# Designing a minibinder for a YbaB/EbfC family protein

The target, a YbaB/EbfC DNA-binding family protein from Pseudonocardiaceae, offers a mostly helical site where aromatic and aliphatic side chains lie among charged and polar ones. The chemical problem is to cover the greasy surface while giving its polar groups acceptable partners, here with a 70-residue binder of three helices. All structures and outcomes below come from computation, and none has been measured in an experiment.

Target sequence: MTEQPQWLADLQRRGEEMVRQSRQAQEELAELAETAASADRMVTVTVGANGALRQLTIDDRAMRRSGAELAATITQLAGRAQAAAARRAVRVVEPFAGEEGMEFLRSQLPPEDDEDGGAEQGSARGRDRRDDDDDPPQSFLRPAH

Starting binder: SLELLAKAIVKNQEKIYREDKKAAEEDIGEEKGDEVAMGAFKANMELILPVAMPFLAKLVEKEVEKFLNQ

Predicted complex (target, then binder):
Amino acid sequence: MTEQPQWLADLQRRGEEMVRQSRQAQEELAELAETAASADRMVTVTVGANGALRQLTIDDRAMRRSGAELAATITQLAGRAQAAAARRAVRVVEPFAGEEGMEFLRSQLPPEDDEDGGAEQGSARGRDRRDDDDDPPQSFLRPAH
Amino acid sequence: SLELLAKAIVKNQEKIYREDKKAAEEDIGEEKGDEVAMGAFKANMELILPVAMPFLAKLVEKEVEKFLNQ
């Protein structure tokens, strides 16, 4: 009986899969880019998964606007791109809930009847239901900074 | 909601921990079984947190603390 116990084999297999899944998620987040464009498409803003500005384009014709108008347009586009990037980033992380966690989520959510009107429900920013503080994370786990 | 997602992530890992602990303690005893199962739980959370966005990561950490301090 020199073979590894089943419980240990299962634990090691899941650990290896977790490493693989984490690496894949990090690659997806690194490649994530969202672009928003003005209605006339003269201004575009592209952001990454963390919301950082990656690219800004301004057509020469847009330079006829006042600086204030152009700044407001850029700010609005950045907000839209950042919201879209956040929604995609959340989808990258959702698989870590597993099938059991996804079943739990379905049991806690309203029925699908409102999904057409619920496109906003995927927003990463609109779900603060609790009064939890934004305390610094505890040291039981020190994320790589 | 991100809060529900954080709870789902941690709940999934709690279930795995409890199953691992139960199986391991039958083989190597309660103390060592718990040590191995808890070590795997923490290692998995260390892989998940860097992938989570900062706000989600805080929610996950709060749920983990609830689990550890129950």
């Amino acid at each position: 009986m020199t073979e590894q116990p089943q419980w240990l084999a299962d634990l090691q297999r899941r650990g290896e899969e977790m490493v693989r899944q984490s690496r894949q998620a990090q690659e997806e987040l690194a490649e994530l880019a969202e672009t928003a464009a003005s209605a006339d498409r003269m201004v575009t803003v592209t952001v990454g998964a963390n919301g950082a500005l990656r690219q800004l384009t301004i057509d020469d014709r847009a330079m006829r606007r006042s600086g204030a108008e152009l700044a407001a347009t850029i700010t609005q586009l950045a907000g839209r791109a950042q919201a879209a990037a956040a929604r995609r980033a959340v989808r990258v992380v959702e698989p870590f809930a597993g099938e059991e966690g996804m079943e739990f989520l379905r049991s806690q959510l309203p029925p699908e009847d409102d999904e057409d009107g619920g496109a906003e429900q995927g927003s990463a920013r609109g779900r603060d239901r609790r009064d939890d503080d934004d305390d610094p994370p505890q040291s039981f786990l020190r994320p790589a900074h | 909601s991100l809060e529900l997602l954080a709870k789902a992530i941690v709940k999934n890992q709690e279930k795995i921990y409890r199953e691992d602990k139960k199986a391991a303690e039958e083989d190597i005893g309660e103390e060592k079984g718990d040590e191995v199962a808890m070590g795997a739980f923490k290692a998995n959370m260390e892989l998940i947190l860097p992938v989570a966005m900062p706000f989600l990561a805080k929610l996950v950490e709060k749920e983990v603390e609830k689990f550890l301090n129950q």

Each variant is built on, and compared with, the working design, meaning the best so far. Changes always refer to binder residues.

## 1. Glu3Leu

What happens when leucine replaces an acid near the start of helix 1?

Prediction: The change is neutral. Neither side chain keeps a steady contact with the target, so the added hydrophobic surface apparently has nothing to cover. The working design keeps Glu3.

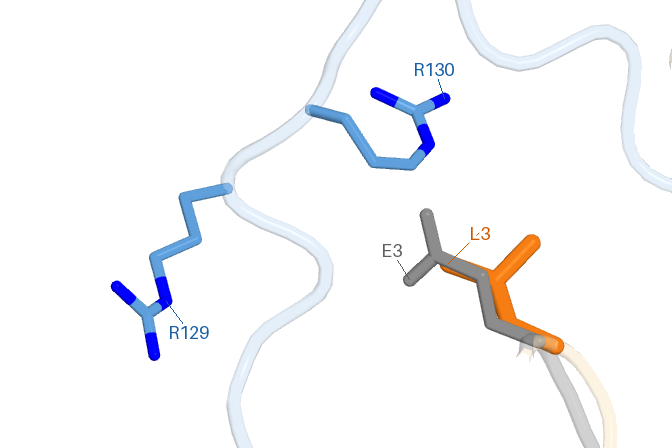
Glu3Leu is shown with target Arg129 and Arg130, with the old side chain in gray, the new one in orange and target residues in blue. Only one of the repeated predictions is pictured each time, with dashes for its possible hydrogen bonds; the text follows the consensus of the predictions, so the two can differ.

## 2. Asn12Phe

How does an aromatic ring compare with an amide at this helix 1 position?

Prediction: The modelled interface holds level. Asn12 rests against target Ala97, while phenylalanine reaches both Ala97 and Gly98, and binder Leu5 picks up target Leu105. The wider contact brings no clear advantage, so Asn12 stays.

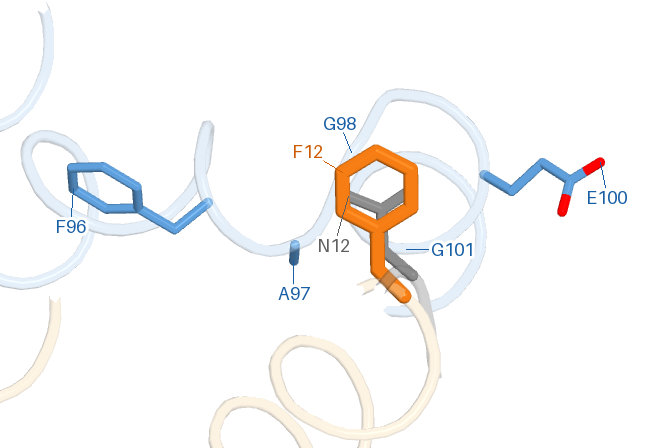
Asn12Phe is shown with target Phe96, Ala97, Gly98, Glu100 and Gly101.

## 3. Ser1Gly

Does the binder's first residue need a side chain?

Prediction: Removing it is neutral. Neither serine nor the more flexible glycine engages the target consistently, which probably explains the indifference. Ser1 is retained.

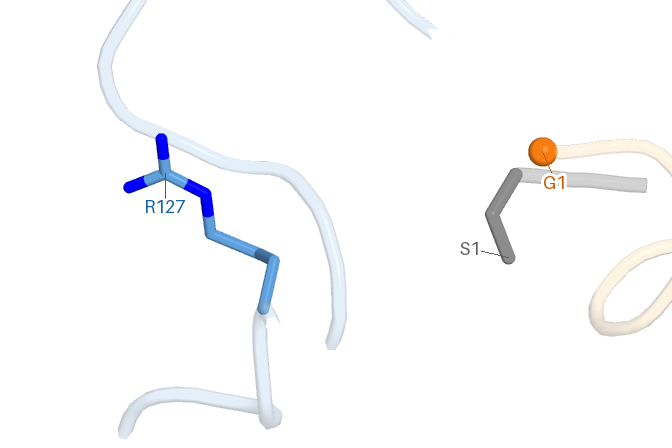
Ser1Gly is shown with target Arg127.

## 4. Lys58Asn

What follows from removing a positive charge in helix 3?

Prediction: The variant fares about the same as the working design. Position 58 has no lasting target contact with either residue. Elsewhere, binder Leu5 gains contact with target Val90, without evident benefit, and the change is left behind.

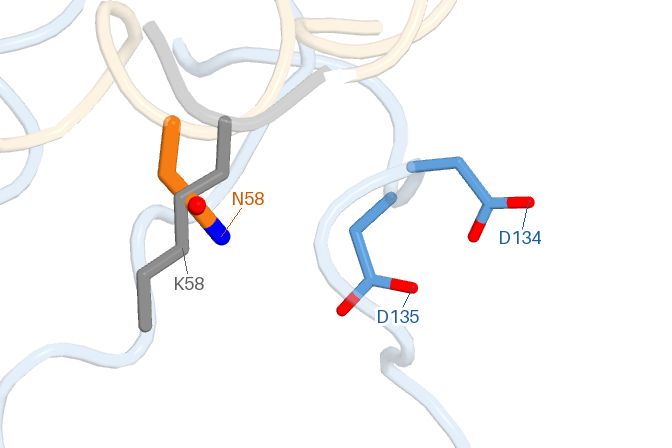
Lys58Asn is shown with target Asp134 and Asp135.

## 5. Asn44Leu

Can leucine stand in for an asparagine in helix 2?

Prediction: The change is strongly deleterious. Asn44 lies against target Met18, a seemingly natural partner for leucine, yet the variant cannot be placed on the target with confidence. The amide's shape or polarity may matter, though the contacts do not reveal how. Asn44 stays.

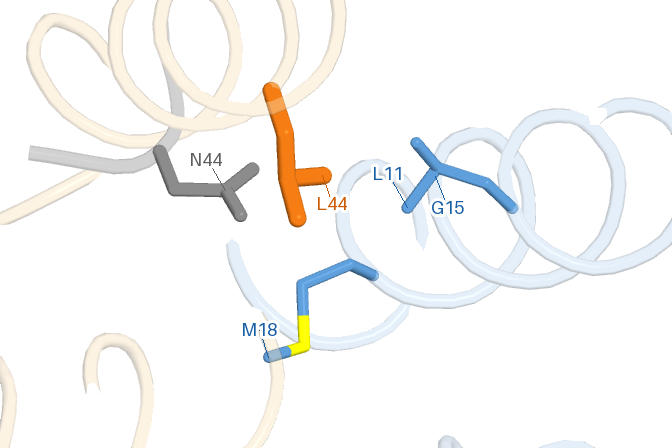
Asn44Leu is shown with target Leu11, Gly15 and Met18.

## 6. Ala8Leu

What does a longer aliphatic side chain do at position 8 of helix 1?

Prediction: The modelled interface improves. Ala8 touches target Gly101 and Leu105, and leucine keeps both while adding Phe104. Glycine has no side chain, so it plausibly leaves room for leucine to lie against the helix and reach the aromatic ring.

The binder also shifts. Its Leu4 trades target Gln108 for Leu105, and its Lys15 stops packing against target Glu100, so the gain may not be purely local. Ala8Leu enters the working design.

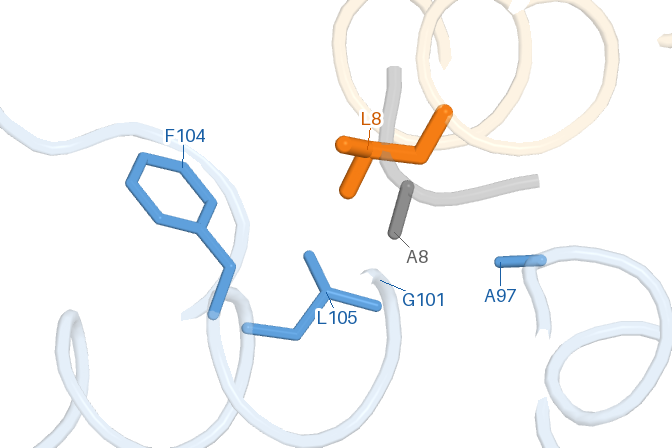
Ala8Leu is shown with target Ala97, Gly101, Phe104 and Leu105.

## 7. Pro50Asn

Does it matter whether helix 2 carries a proline here?

Prediction: Replacing it is neutral. Proline and asparagine each only graze target Gln26. Although the binder settles differently, the amide finds no firm partner, and the working design keeps Pro50.

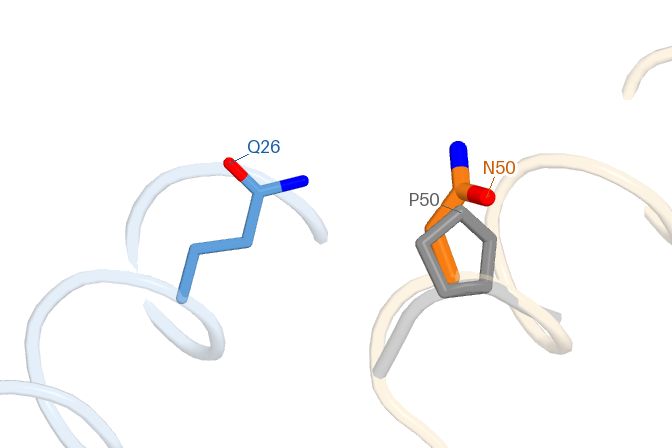
Pro50Asn is shown with target Gln26.

## 8. Asp20Glu

What happens when this helix 1 acid grows by one methylene group?

Prediction: The modelled interface deteriorates sharply. Asp20 sits against target Leu11 and forms a salt bridge with target Arg14, whereas the glutamate variant has no reliable binding arrangement. Since the charge is preserved, the reach and orientation of the carboxylate probably matter. Asp20 remains.

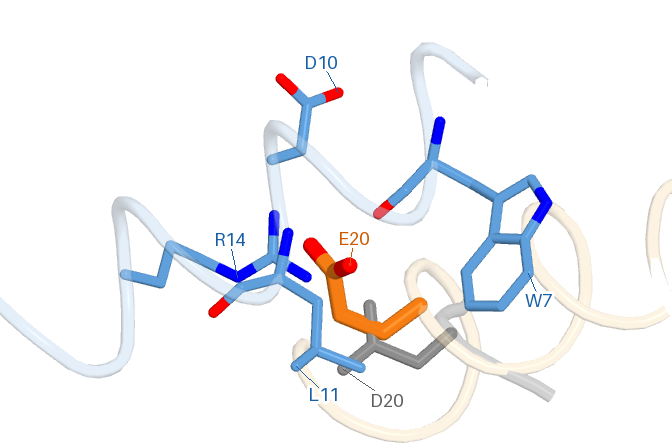
Asp20Glu is shown with target Trp7, Asp10, Leu11 and Arg14, with the variant overlaid on the earlier design's pose.

## 9. Asp27Thr

Can a hydroxyl take the place of a carboxylate further along helix 1?

Prediction: The swap is strongly deleterious. Asp27 both packs against and hydrogen-bonds to target Trp7, whose indole NH suits a carboxylate acceptor. With threonine, no trustworthy placement emerges. Its uncharged, branched side chain may be unable to reproduce that bond, and the change is dropped.

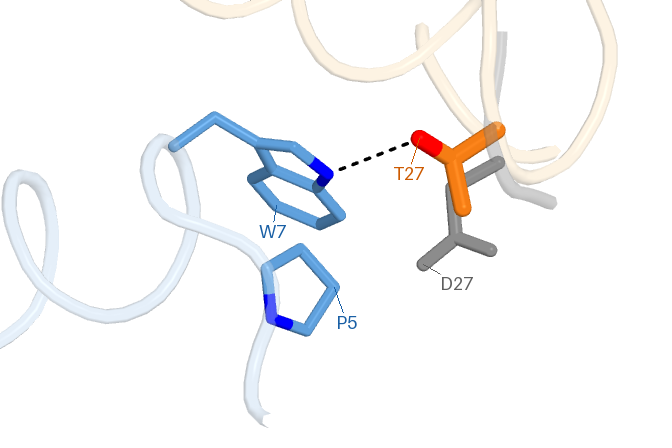
Asp27Thr is shown with target Pro5 and Trp7.

## 10. Val36Trp

How does helix 2 respond to a much bulkier residue?

Prediction: The effect is neutral. Val36 touches target Trp7, and the new tryptophan touches both Trp7 and target Leu8. Meanwhile, binder Asp20 loses its packing against target Leu11, so gain and loss may cancel. Val36 is kept.

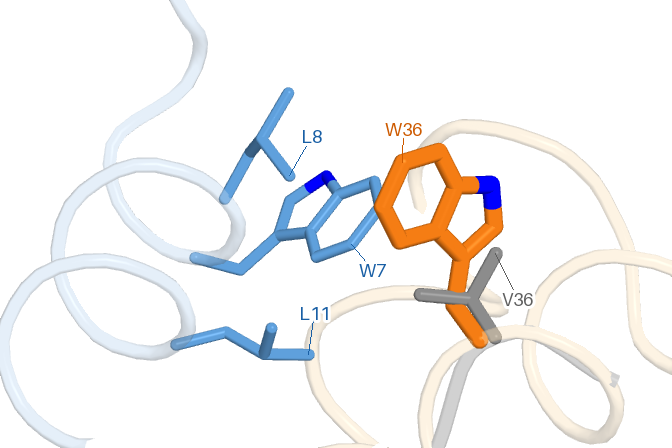
Val36Trp is shown with target Trp7, Leu8 and Leu11.

## 11. Ala23Asn

What comes of putting an amide in place of this helix 1 methyl group?

Prediction: The modelled interface is essentially unchanged. Both residues lie against target Trp7, and asparagine adds no hydrogen bond to the target. The position seems to tolerate a somewhat larger, polar group without rewarding it, so Ala23 stays.

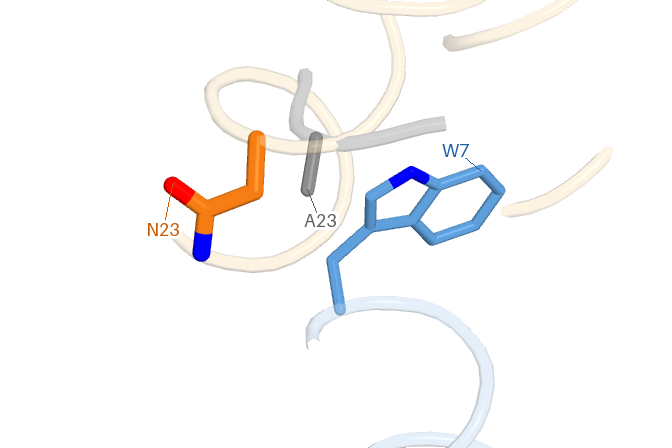
Ala23Asn is shown with target Trp7.

## 12. Ile9Phe

Does an aromatic residue suit position 9 of helix 1?

Prediction: It is strongly deleterious. Phenylalanine meets target Phe96 and Ala97, as isoleucine does, but the binder moves. Binder Leu4 and Leu8 both lose target Leu105, and Leu8 gains target Glu100. Binder Leu5 leaves target Glu94 for Phe104 and Leu105.

A likely reading is that the rigid ring needs different space and displaces helix 1, disturbing its neighbors' packing. The working design keeps Ile9.

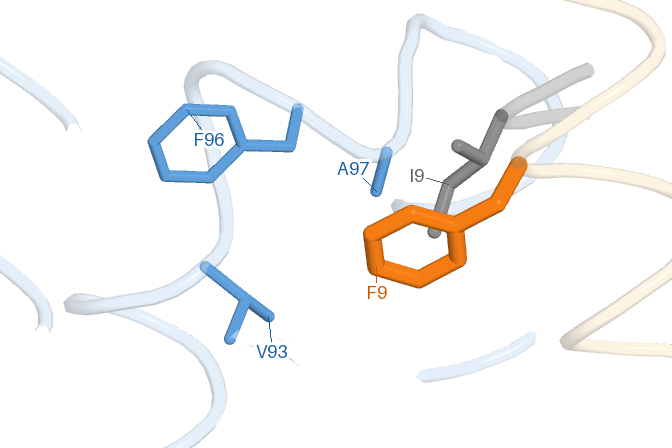
Ile9Phe is shown with target Val93, Phe96 and Ala97.

## 13. Leu2Phe

What does phenylalanine do at the beginning of helix 1?

Prediction: The modelled interface deteriorates. Leu2 only brushes target Val90, while phenylalanine makes fuller contact with it. That pairing looks chemically reasonable, and the contacts leave the decline unexplained. Leu2 is retained.

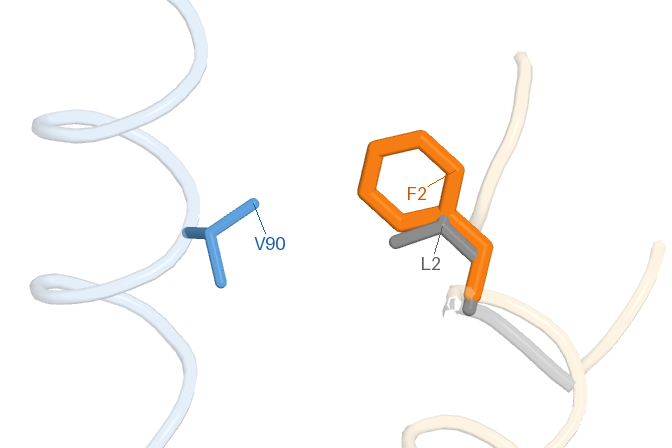
Leu2Phe is shown with target Val90.

## 14. Val36Ile

How does adding a single carbon to this helix 2 valine play out?

Prediction: The change is deleterious. Isoleucine preserves the contact with target Trp7, but the binder's position shifts. Size alone cannot be the cause, since the larger tryptophan is tolerated here. The particular shape of isoleucine may fit less well, and Val36 remains.

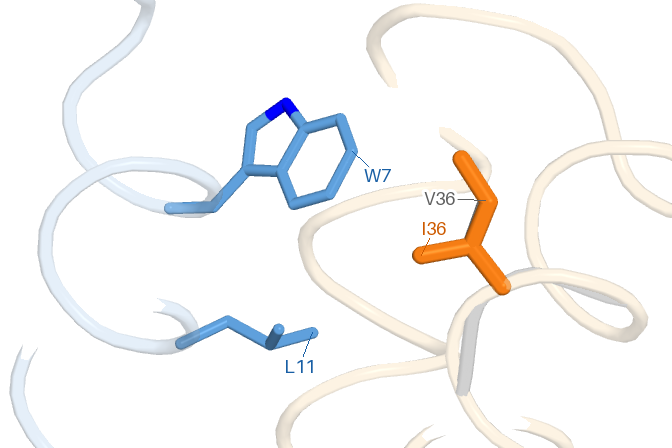
Val36Ile is shown with target Trp7 and Leu11, with the old binder overlaid on the new pose.

## 15. Asp20Leu

What if position 20 keeps a similar branching pattern but loses its charge?

Prediction: The modelled interface deteriorates severely. Leucine might suit target Leu11, but it cannot replace the salt bridge to target Arg14, and the complex no longer takes a dependable form. Together with the glutamate variant, this suggests a need for both negative charge and short reach. Asp20 stays.

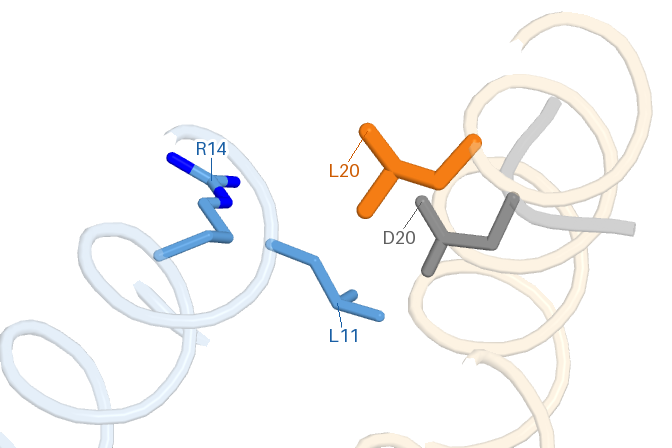
Asp20Leu is shown with target Leu11 and Arg14.

## 16. Leu5Met

How does an unbranched hydrophobic side chain compare with leucine early in helix 1?

Prediction: Methionine is deleterious. It keeps leucine's contact with target Glu94 and adds target Leu105, so lost contact does not account for the result. Ordering a more flexible side chain may carry a cost, but that is conjecture. The change is not adopted.

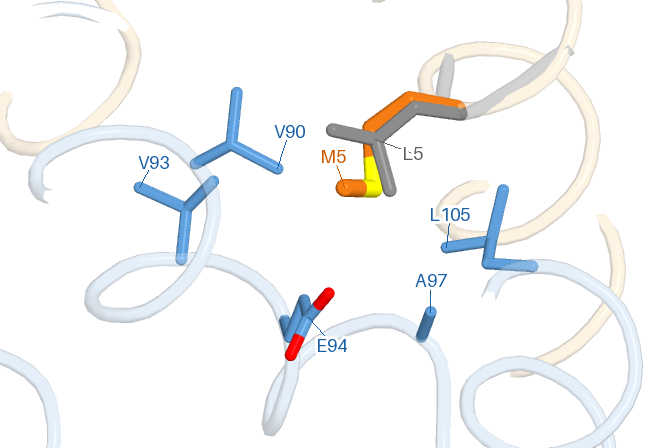
Leu5Met is shown with target Val90, Val93, Glu94, Ala97 and Leu105, with the old binder overlaid on the new pose.

## 17. Met53Pro

What does proline do in the loop between helices 2 and 3?

Prediction: The change is beneficial. Met53 contacts target Ala89, while proline lies against both Ala89 and Val90. Its compact, nonpolar ring plausibly suits these small hydrophobic residues, and its restricted backbone may steady the turn. Met53Pro joins the working design.

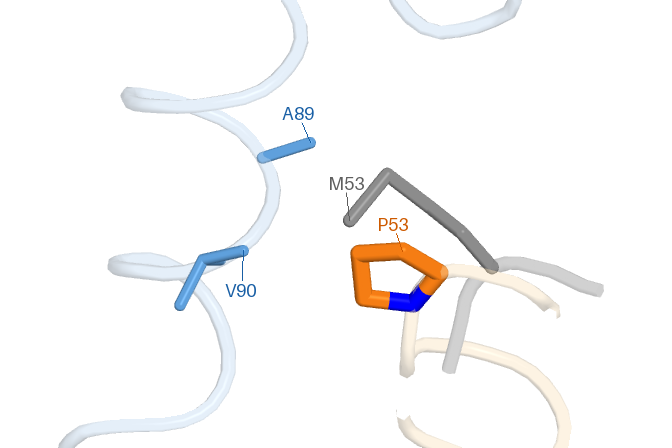
Met53Pro is shown with target Ala89 and Val90.

## The resulting design

The best design overall is Ala8Leu + Met53Pro. It is predicted to be far better than the start, and its interface is modelled with confidence.

Final binder: SLELLAKLIVKNQEKIYREDKKAAEEDIGEEKGDEVAMGAFKANMELILPVAPPFLAKLVEKEVEKFLNQ

In this model, binder Leu4, Leu5 and Leu8 gather around target Phe104. Binder Lys11 forms a salt bridge with target Glu100, and binder Asn12 hydrogen-bonds to the backbone of target Phe96.

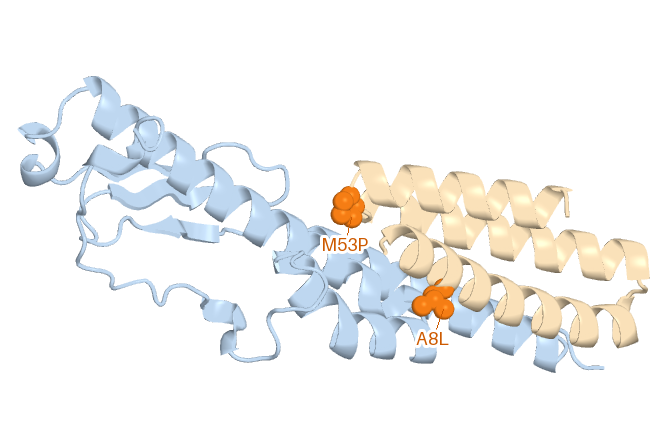
The whole final complex is shown with the target in pale blue, the binder in pale orange and the side chains that differ from the start as orange spheres.

## What this target wants from a binder

Near the target's N-terminus, the predictions favor specific polar residues set within hydrophobic packing: binder Asp20 for target Arg14, Asp27 for target Trp7, and Asn44 against target Met18. Every replacement tried at these positions is strongly deleterious in the models.

Across the target's stretch from Ala89 to Leu105, the predictions favor aliphatic side chains: leucine at binder positions 2, 5 and 8, isoleucine at 9, and proline at 53. Binder Leu47, Ile48 and Val51 cover the middle of the site, including target Met18 and Phe96, and Ala24, Ile28, Ala40 and Leu56 add further packing, although none of these is tested by a change.

The predictions argue against phenylalanine at binder positions 2 and 9, methionine at 5 and isoleucine at 36. The changes tried at 1, 3, 12, 23, 50 and 58 make little difference. Extra contact alone is a poor guide, since the models appear to favor side chains that fit the available space while preserving the aspartates' polar pairings.